# Antibody substitutions at the C-terminal end of a Sulfurimonadaceae globin

A glutamate close to the target's C-terminus was the most distinctive residue of this site: in the starting model, all three heavy-chain loops of the antibody met around it. The target was a globin domain-containing protein from Sulfurimonadaceae, and the binder was an antibody Fv. Every structure and effect on binding described here was computed rather than measured.

Target sequence: MIPEEHFKNLQKSAPKVAENIHEITERTFTLLFDAHPELKVLFKDVSREYPREFGSAVLALSSLIDRPDKLQLFAVKFKAMHPSVSPEAFGFMFEALLRAMKQVMGLKALPKAINAWDAAITHFREHYL

Starting design: VH: EVQLQQSGAELVKPGASVKLSCTASGFTFTKYAMHWVKQRPEQGLEWIGRILPLEGDTKYDPKFQGKATITADTSSNTAYLQLSSLTSEDTAVYYCARGRLFQYWGQGTTLTVSS VL: DIVLTQSQKFMSTSVGDRVSVTCKASQNVNNELAWYQQKPGQSPKALIYSAQNRYSGVPDRFTGSGSGTDFTLTISNVQSEDLAEYFCQQLSKDPTTFGGGTKLEIK

Numbering ran sequentially along each chain and followed no antibody scheme. The glutamate was target E126, part of a largely helical surface that included D118, T122, H123, R125 and H127. Each variant was compared with the working design, meaning the best design up to that point.

## Heavy-chain Y32M/L52I

The predicted outcome of Y32M/L52I was a large loss of affinity. Heavy-chain Y32, in CDR-H1, had rested against target R125 and E126, while heavy-chain L52, in CDR-H2, also lay against E126. The variant could not be placed reliably on the target, so its contacts were unknown. Losing the aromatic ring or moving the leucine's branch nearer the backbone might have spoiled the fit, but the effects were inseparable.

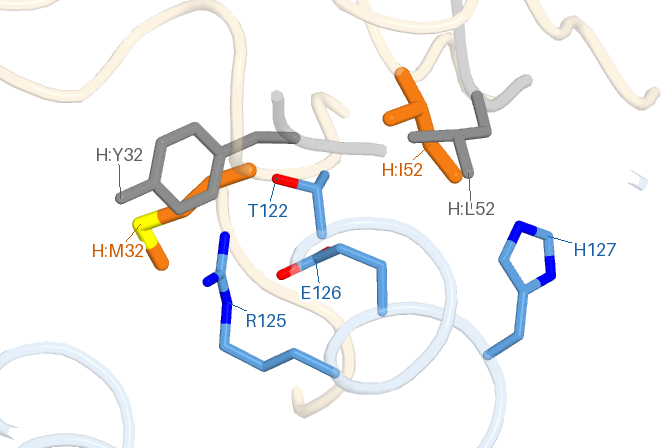
Heavy-chain Y32M/L52I near target T122, R125, E126 and H127, with old side chains in gray, new ones in orange and target residues in blue. In every panel, a dashed line is a polar contact in that particular model; a bond that most other predictions lack is treated as absent in the text.

## Heavy-chain R100W

R100W appeared strongly detrimental to predicted binding. In CDR-H3, the arginine had made a backbone hydrogen bond to target E126, lain against E126 and L129, and hydrogen-bonded to the L129 backbone. With tryptophan, no dependable binding arrangement emerged. A rigid, bulky indole was probably a poor replacement for a flexible hydrogen-bond donor reaching along the end of the target chain.

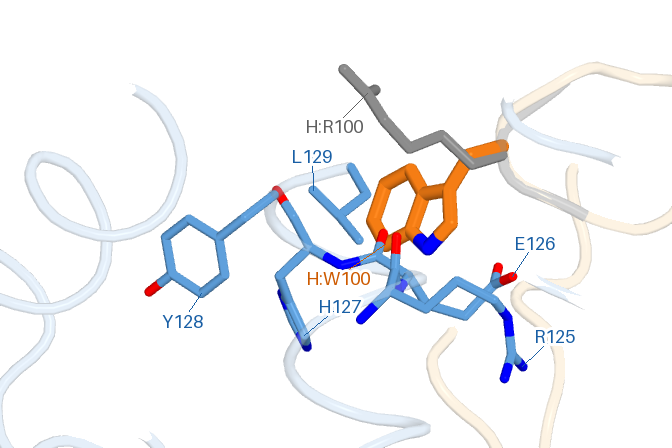
Heavy-chain R100W, overlaid on the earlier design's pose, beside target R125 through L129.

## Light-chain S56N

Under S56N, the computed affinity did not move appreciably. This CDR-L2 serine only grazed target E88, and the asparagine did the same. Exchanging small polar residues at the rim apparently mattered little, and the serine was retained.

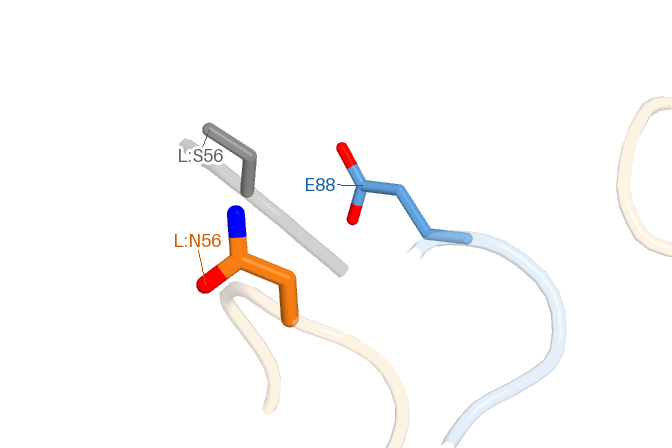
Light-chain S56N beside target E88.

## Heavy-chain Y32K/E55L

For Y32K/E55L, the prediction was a large loss of affinity. Heavy-chain E55, in CDR-H2, had hydrogen-bonded to target H123 and H127 and nestled against M1, I2 and H123. Leucine's side chain could accept no hydrogen bonds, while lysine in place of heavy-chain Y32 would have brought positive charge near target R125. Either could have been harmful, although the modelled complex was too uncertain to show new contacts.

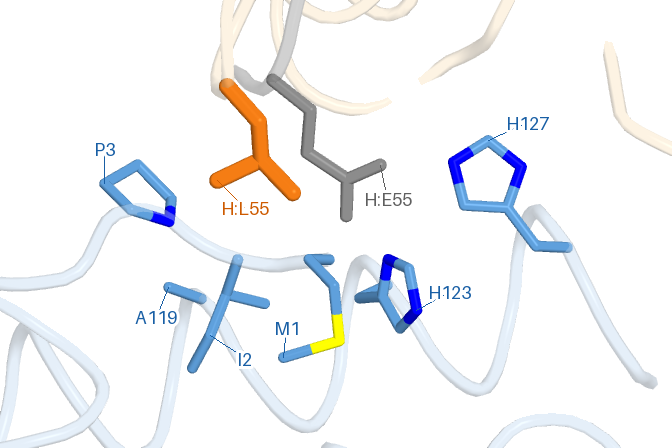
Heavy-chain E55L among target M1, I2, P3, A119, H123 and H127.

## Heavy-chain Y32H/L54R

Y32H/L54R appeared detrimental to modelled binding. The histidine only brushed target T122, R125 and E126, giving up the tyrosine's close packing. In CDR-H2, heavy-chain L54 had covered target A119 and T122. Its arginine replacement lay against D118 and A119, formed a salt bridge with D118, and hydrogen-bonded to the D118 backbone and to T122. Meanwhile, heavy-chain E55 lost its hydrogen bond to target H127. The new polar contacts seemingly failed to repay these losses, and the starting sequence remained the working design.

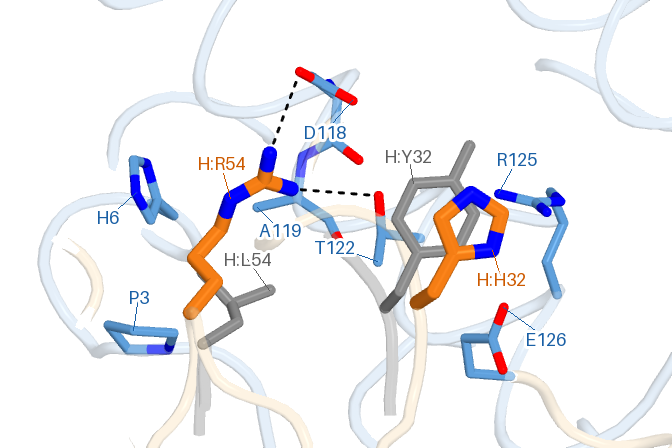
Heavy-chain Y32H/L54R with target residues including D118, A119, T122, R125 and E126.

## Heavy-chain T30A

Under T30A, the predicted affinity moved upward. The CDR-H1 threonine had made only glancing contact with target T122, and the alanine had no consistent contact at all. The contacts therefore did not explain the gain. T30A was carried into the working design.

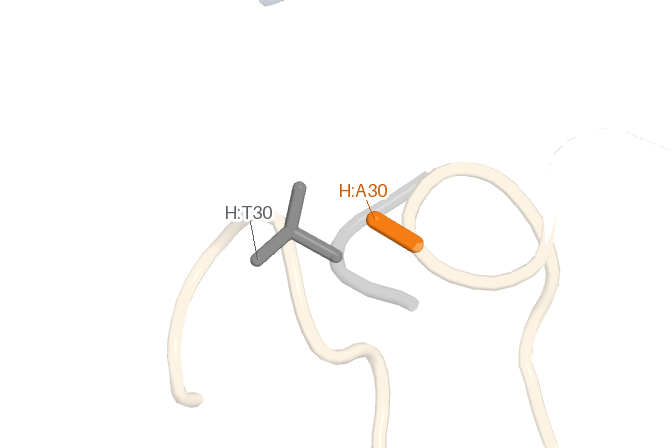
Heavy-chain T30A, with no target residue near enough to be drawn.

## Heavy-chain L54M/R100N

The computed outcome of L54M/R100N was a large loss of affinity. Methionine covered target A119 and T122, as leucine had. In the working design, heavy-chain R100 stretched along target E126, H127, Y128 and L129, with a backbone hydrogen bond to E126 and a hydrogen bond to the H127 backbone. Asparagine bonded to the backbone of R125, E126 and L129 but lacked that packing. The shorter side chain at position 100 was thus the likelier cause, though it was not tested alone.

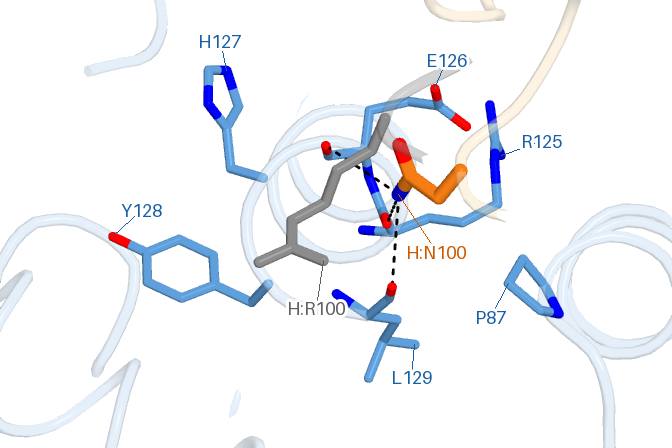
Heavy-chain R100N near target P87 and R125 through L129.

## Heavy-chain Y32F/R100N

Y32F/R100N appeared severely detrimental to predicted binding. No trustworthy pose was obtained. Phenylalanine preserved the ring that had lain on target R125 and E126, removing only the hydroxyl, whereas asparagine again removed the arginine's long reach. The recurrence of R100N added to the suspicion against it without clearing Y32F.

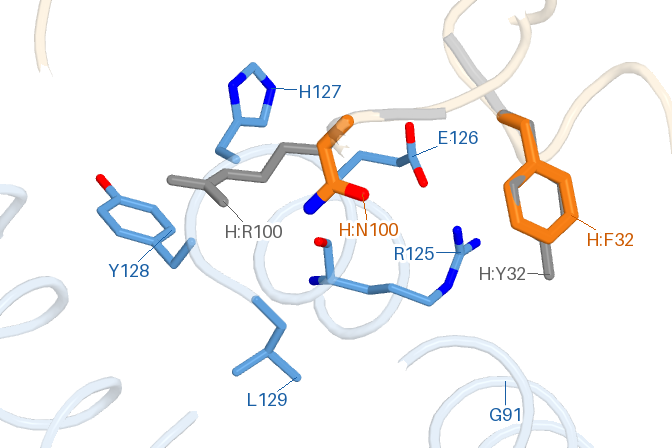
Heavy-chain Y32F/R100N, overlaid on the earlier design's pose, near target G91 and R125 through L129.

## Heavy-chain Y32I/R100L

With Y32I/R100L, the modelled affinity moved sharply downward. Both original residues had pressed against target E126, and the variant's placement was uncertain. Aliphatic side chains offered neither tyrosine's flat face nor arginine's hydrogen-bond donors, so hydrophobicity alone seemed insufficient for this polar patch.

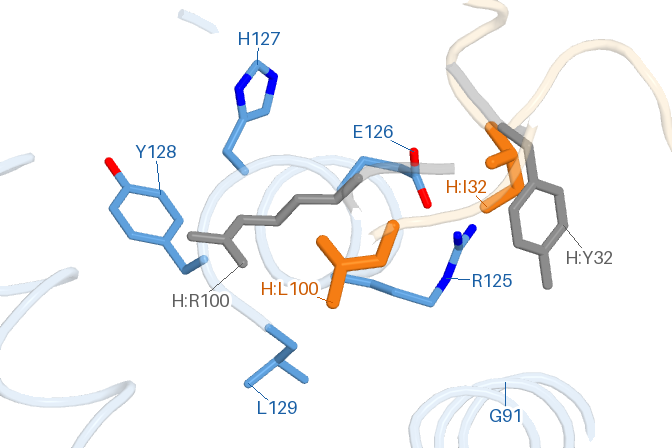
Heavy-chain Y32I/R100L, superimposed on the earlier design's pose, near target G91 and R125 through L129.

## Heavy-chain L52F / light-chain N31Y

For heavy-chain L52F with light-chain N31Y, the predicted outcome was a loss of affinity. Phenylalanine contacted target E126 and H127, as leucine did in the working design, and heavy-chain E55 gained packing against H127. Light-chain position 31, in CDR-L1, had no stable contact with the target before or after. Nothing in these contacts accounted for the decline, and the pair was not kept.

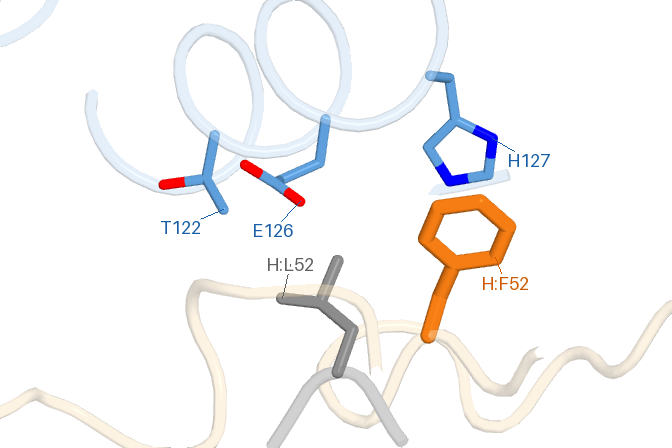
Heavy-chain L52F beside target T122, E126 and H127.

## Heavy-chain K31E / light-chain Y49V

Heavy-chain K31E with light-chain Y49V appeared highly detrimental to computed binding. The CDR-H1 lysine had formed a salt bridge with target D118 and a backbone hydrogen bond to R125, while the light-chain framework tyrosine had rested on target P87. The variant found no reliable pose. Glutamate would be expected to repel D118, and valine might have fallen short of the proline, but their shares of the loss were unknown.

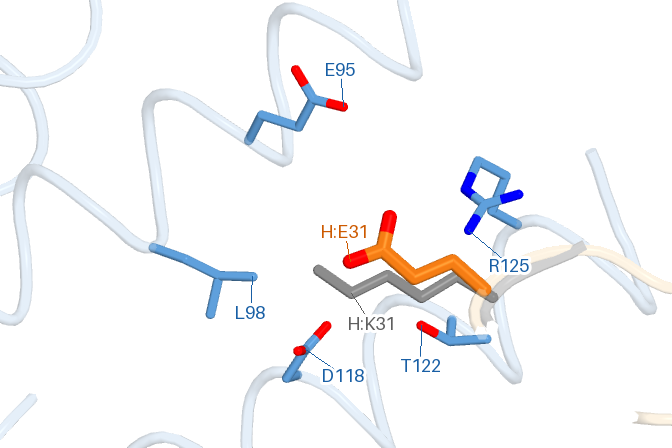
Heavy-chain K31E, overlaid on the earlier design's pose, with target residues including D118, T122 and R125.

## Light-chain Y49K

Under Y49K, the predicted affinity fell steeply. Lysine gained a salt bridge with target E88 but gave up the tyrosine's contact with P87. Because this substitution stood alone, it showed that a framework position could weigh heavily in the prediction. An aromatic face against proline was plausibly worth more than an ion pair competing with water.

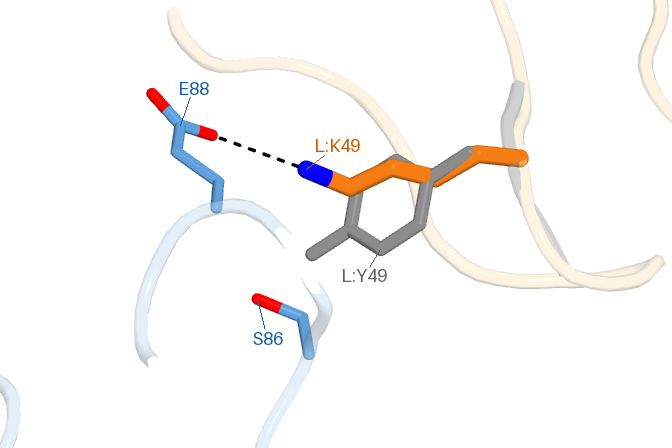
Light-chain Y49K near target S86 and E88, with the old binder laid onto the new pose.

## Heavy-chain K31Q/E55N

The modelled outcome of K31Q/E55N was a large loss of affinity. Neutral amides replaced both the lysine paired with target D118 and the glutamate bonded to target H123 and H127. The resulting complex was too uncertain to interpret. Polarity without charge was probably inadequate at one or both positions.

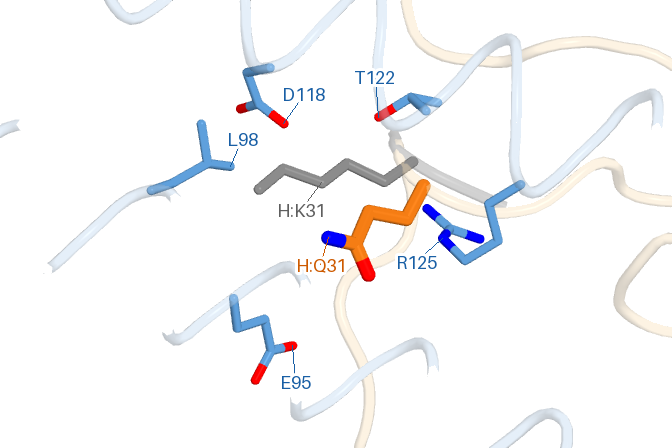
Heavy-chain K31Q, superimposed on the earlier design's pose, with target residues including D118, T122 and R125.

## Heavy-chain A33K/R50T

A33K/R50T appeared beneficial to predicted binding. In CDR-H1, lysine kept the backbone hydrogen bond that alanine had made to target E126. In CDR-H2, arginine had only skimmed target H127, and threonine made no lasting contact. These contacts left the gain unexplained, although relocating a positive charge might have suited the acidic E126. Both substitutions joined T30A in the working design.

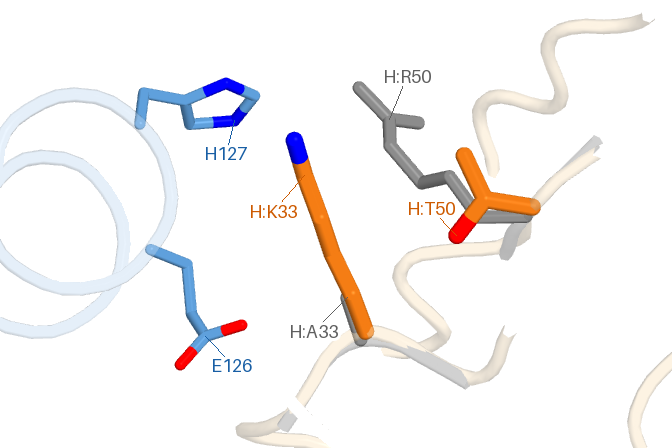
Heavy-chain A33K/R50T beside target E126 and H127.

## Heavy-chain A30I/L52F

Under A30I/L52F, the computed affinity rose. Isoleucine, like alanine, made no regular contact with the target. Heavy-chain L52 had by now packed only against target E126, whereas phenylalanine spanned T122, E126 and H127. Nearby, heavy-chain K33 gained a hydrogen bond to target H127, heavy-chain E55 gained one to the target M1 backbone, and heavy-chain K31 shifted its packing from target D118 to T122.

L52F had earlier belonged to an unfavorable pair. The intervening A33K/R50T might have made room for the ring, or the different partner substitutions might have decided the results. A30I and L52F were both carried forward.

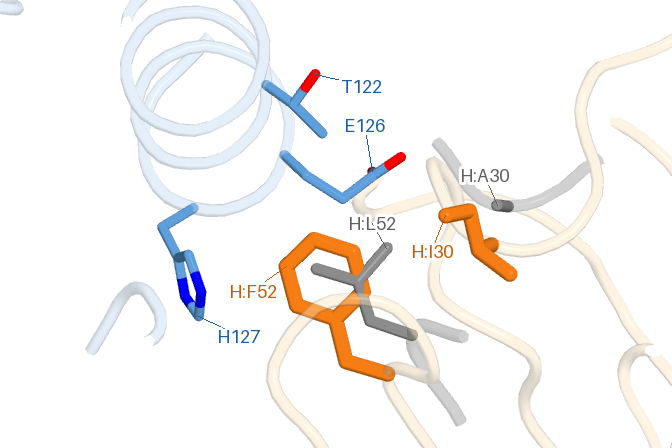
Heavy-chain A30I/L52F with target T122, E126 and H127.

## Heavy-chain Y32R

For Y32R, the prediction was a large loss of affinity. The tyrosine had lain against target R125. Arginine contacted target E126 and formed a salt bridge with it, but also brought its positive charge close to R125, and heavy-chain K31 lost its backbone hydrogen bond to that residue. Repulsion and the disturbed neighbor probably outweighed the new ion pair, and the tyrosine was retained.

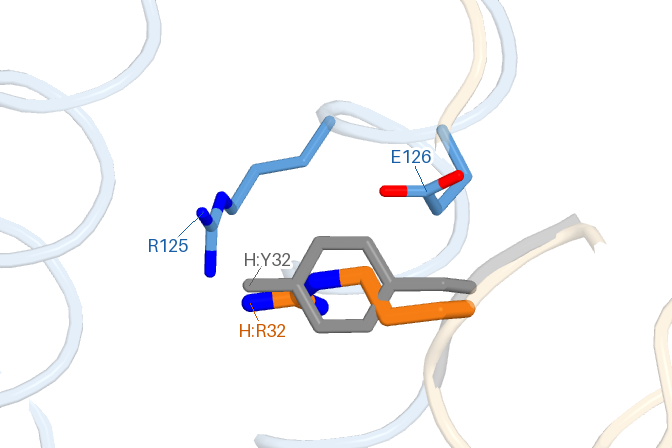
Heavy-chain Y32R beside target R125 and E126.

## The final design: heavy-chain T30I/A33K/R50T/L52F

The best design overall carried heavy-chain T30I/A33K/R50T/L52F and an unchanged light chain. Its predicted binding was far better than that of the start, and its interface was modelled with confidence.

Final design: VH: EVQLQQSGAELVKPGASVKLSCTASGFTFIKYKMHWVKQRPEQGLEWIGTIFPLEGDTKYDPKFQGKATITADTSSNTAYLQLSSLTSEDTAVYYCARGRLFQYWGQGTTLTVSS VL: DIVLTQSQKFMSTSVGDRVSVTCKASQNVNNELAWYQQKPGQSPKALIYSAQNRYSGVPDRFTGSGSGTDFTLTISNVQSEDLAEYFCQQLSKDPTTFGGGTKLEIK

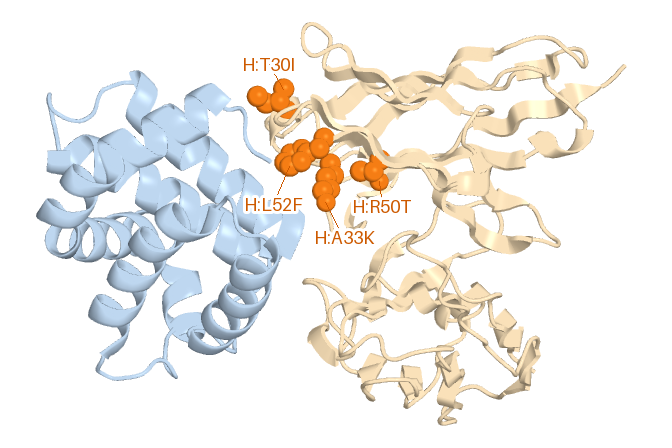
The whole final complex, with the target in pale blue, the binder in pale orange and side chains that differ from the start as orange spheres.

## What the predictions favored

The predictions favored a heavy chain gathered around target E126 and its neighbors. The clearest evidence, from single substitutions, supported keeping heavy-chain Y32 against target R125, the long heavy-chain R100 along the target's C-terminus, and light-chain Y49 on target P87. Paired substitutions suggested a need for positive heavy-chain K31 opposite target D118 and acidic heavy-chain E55 beside target H123 and H127. Heavy-chain L54 supplied nonpolar contact with target A119 and T122, as the untested heavy-chain L101 did with P87.

The predicted gains came around these anchors, at heavy-chain positions: alanine or isoleucine at 30, lysine at 33 together with threonine at 50, and, in that setting, phenylalanine at 52. The predictions disfavored variants that replaced the anchoring tyrosines or arginine, or removed the charges facing target D118 and the histidines. They also argued against trading established packing for a new salt bridge, since variants that did so at target D118, E88 or E126 were all expected to bind more weakly.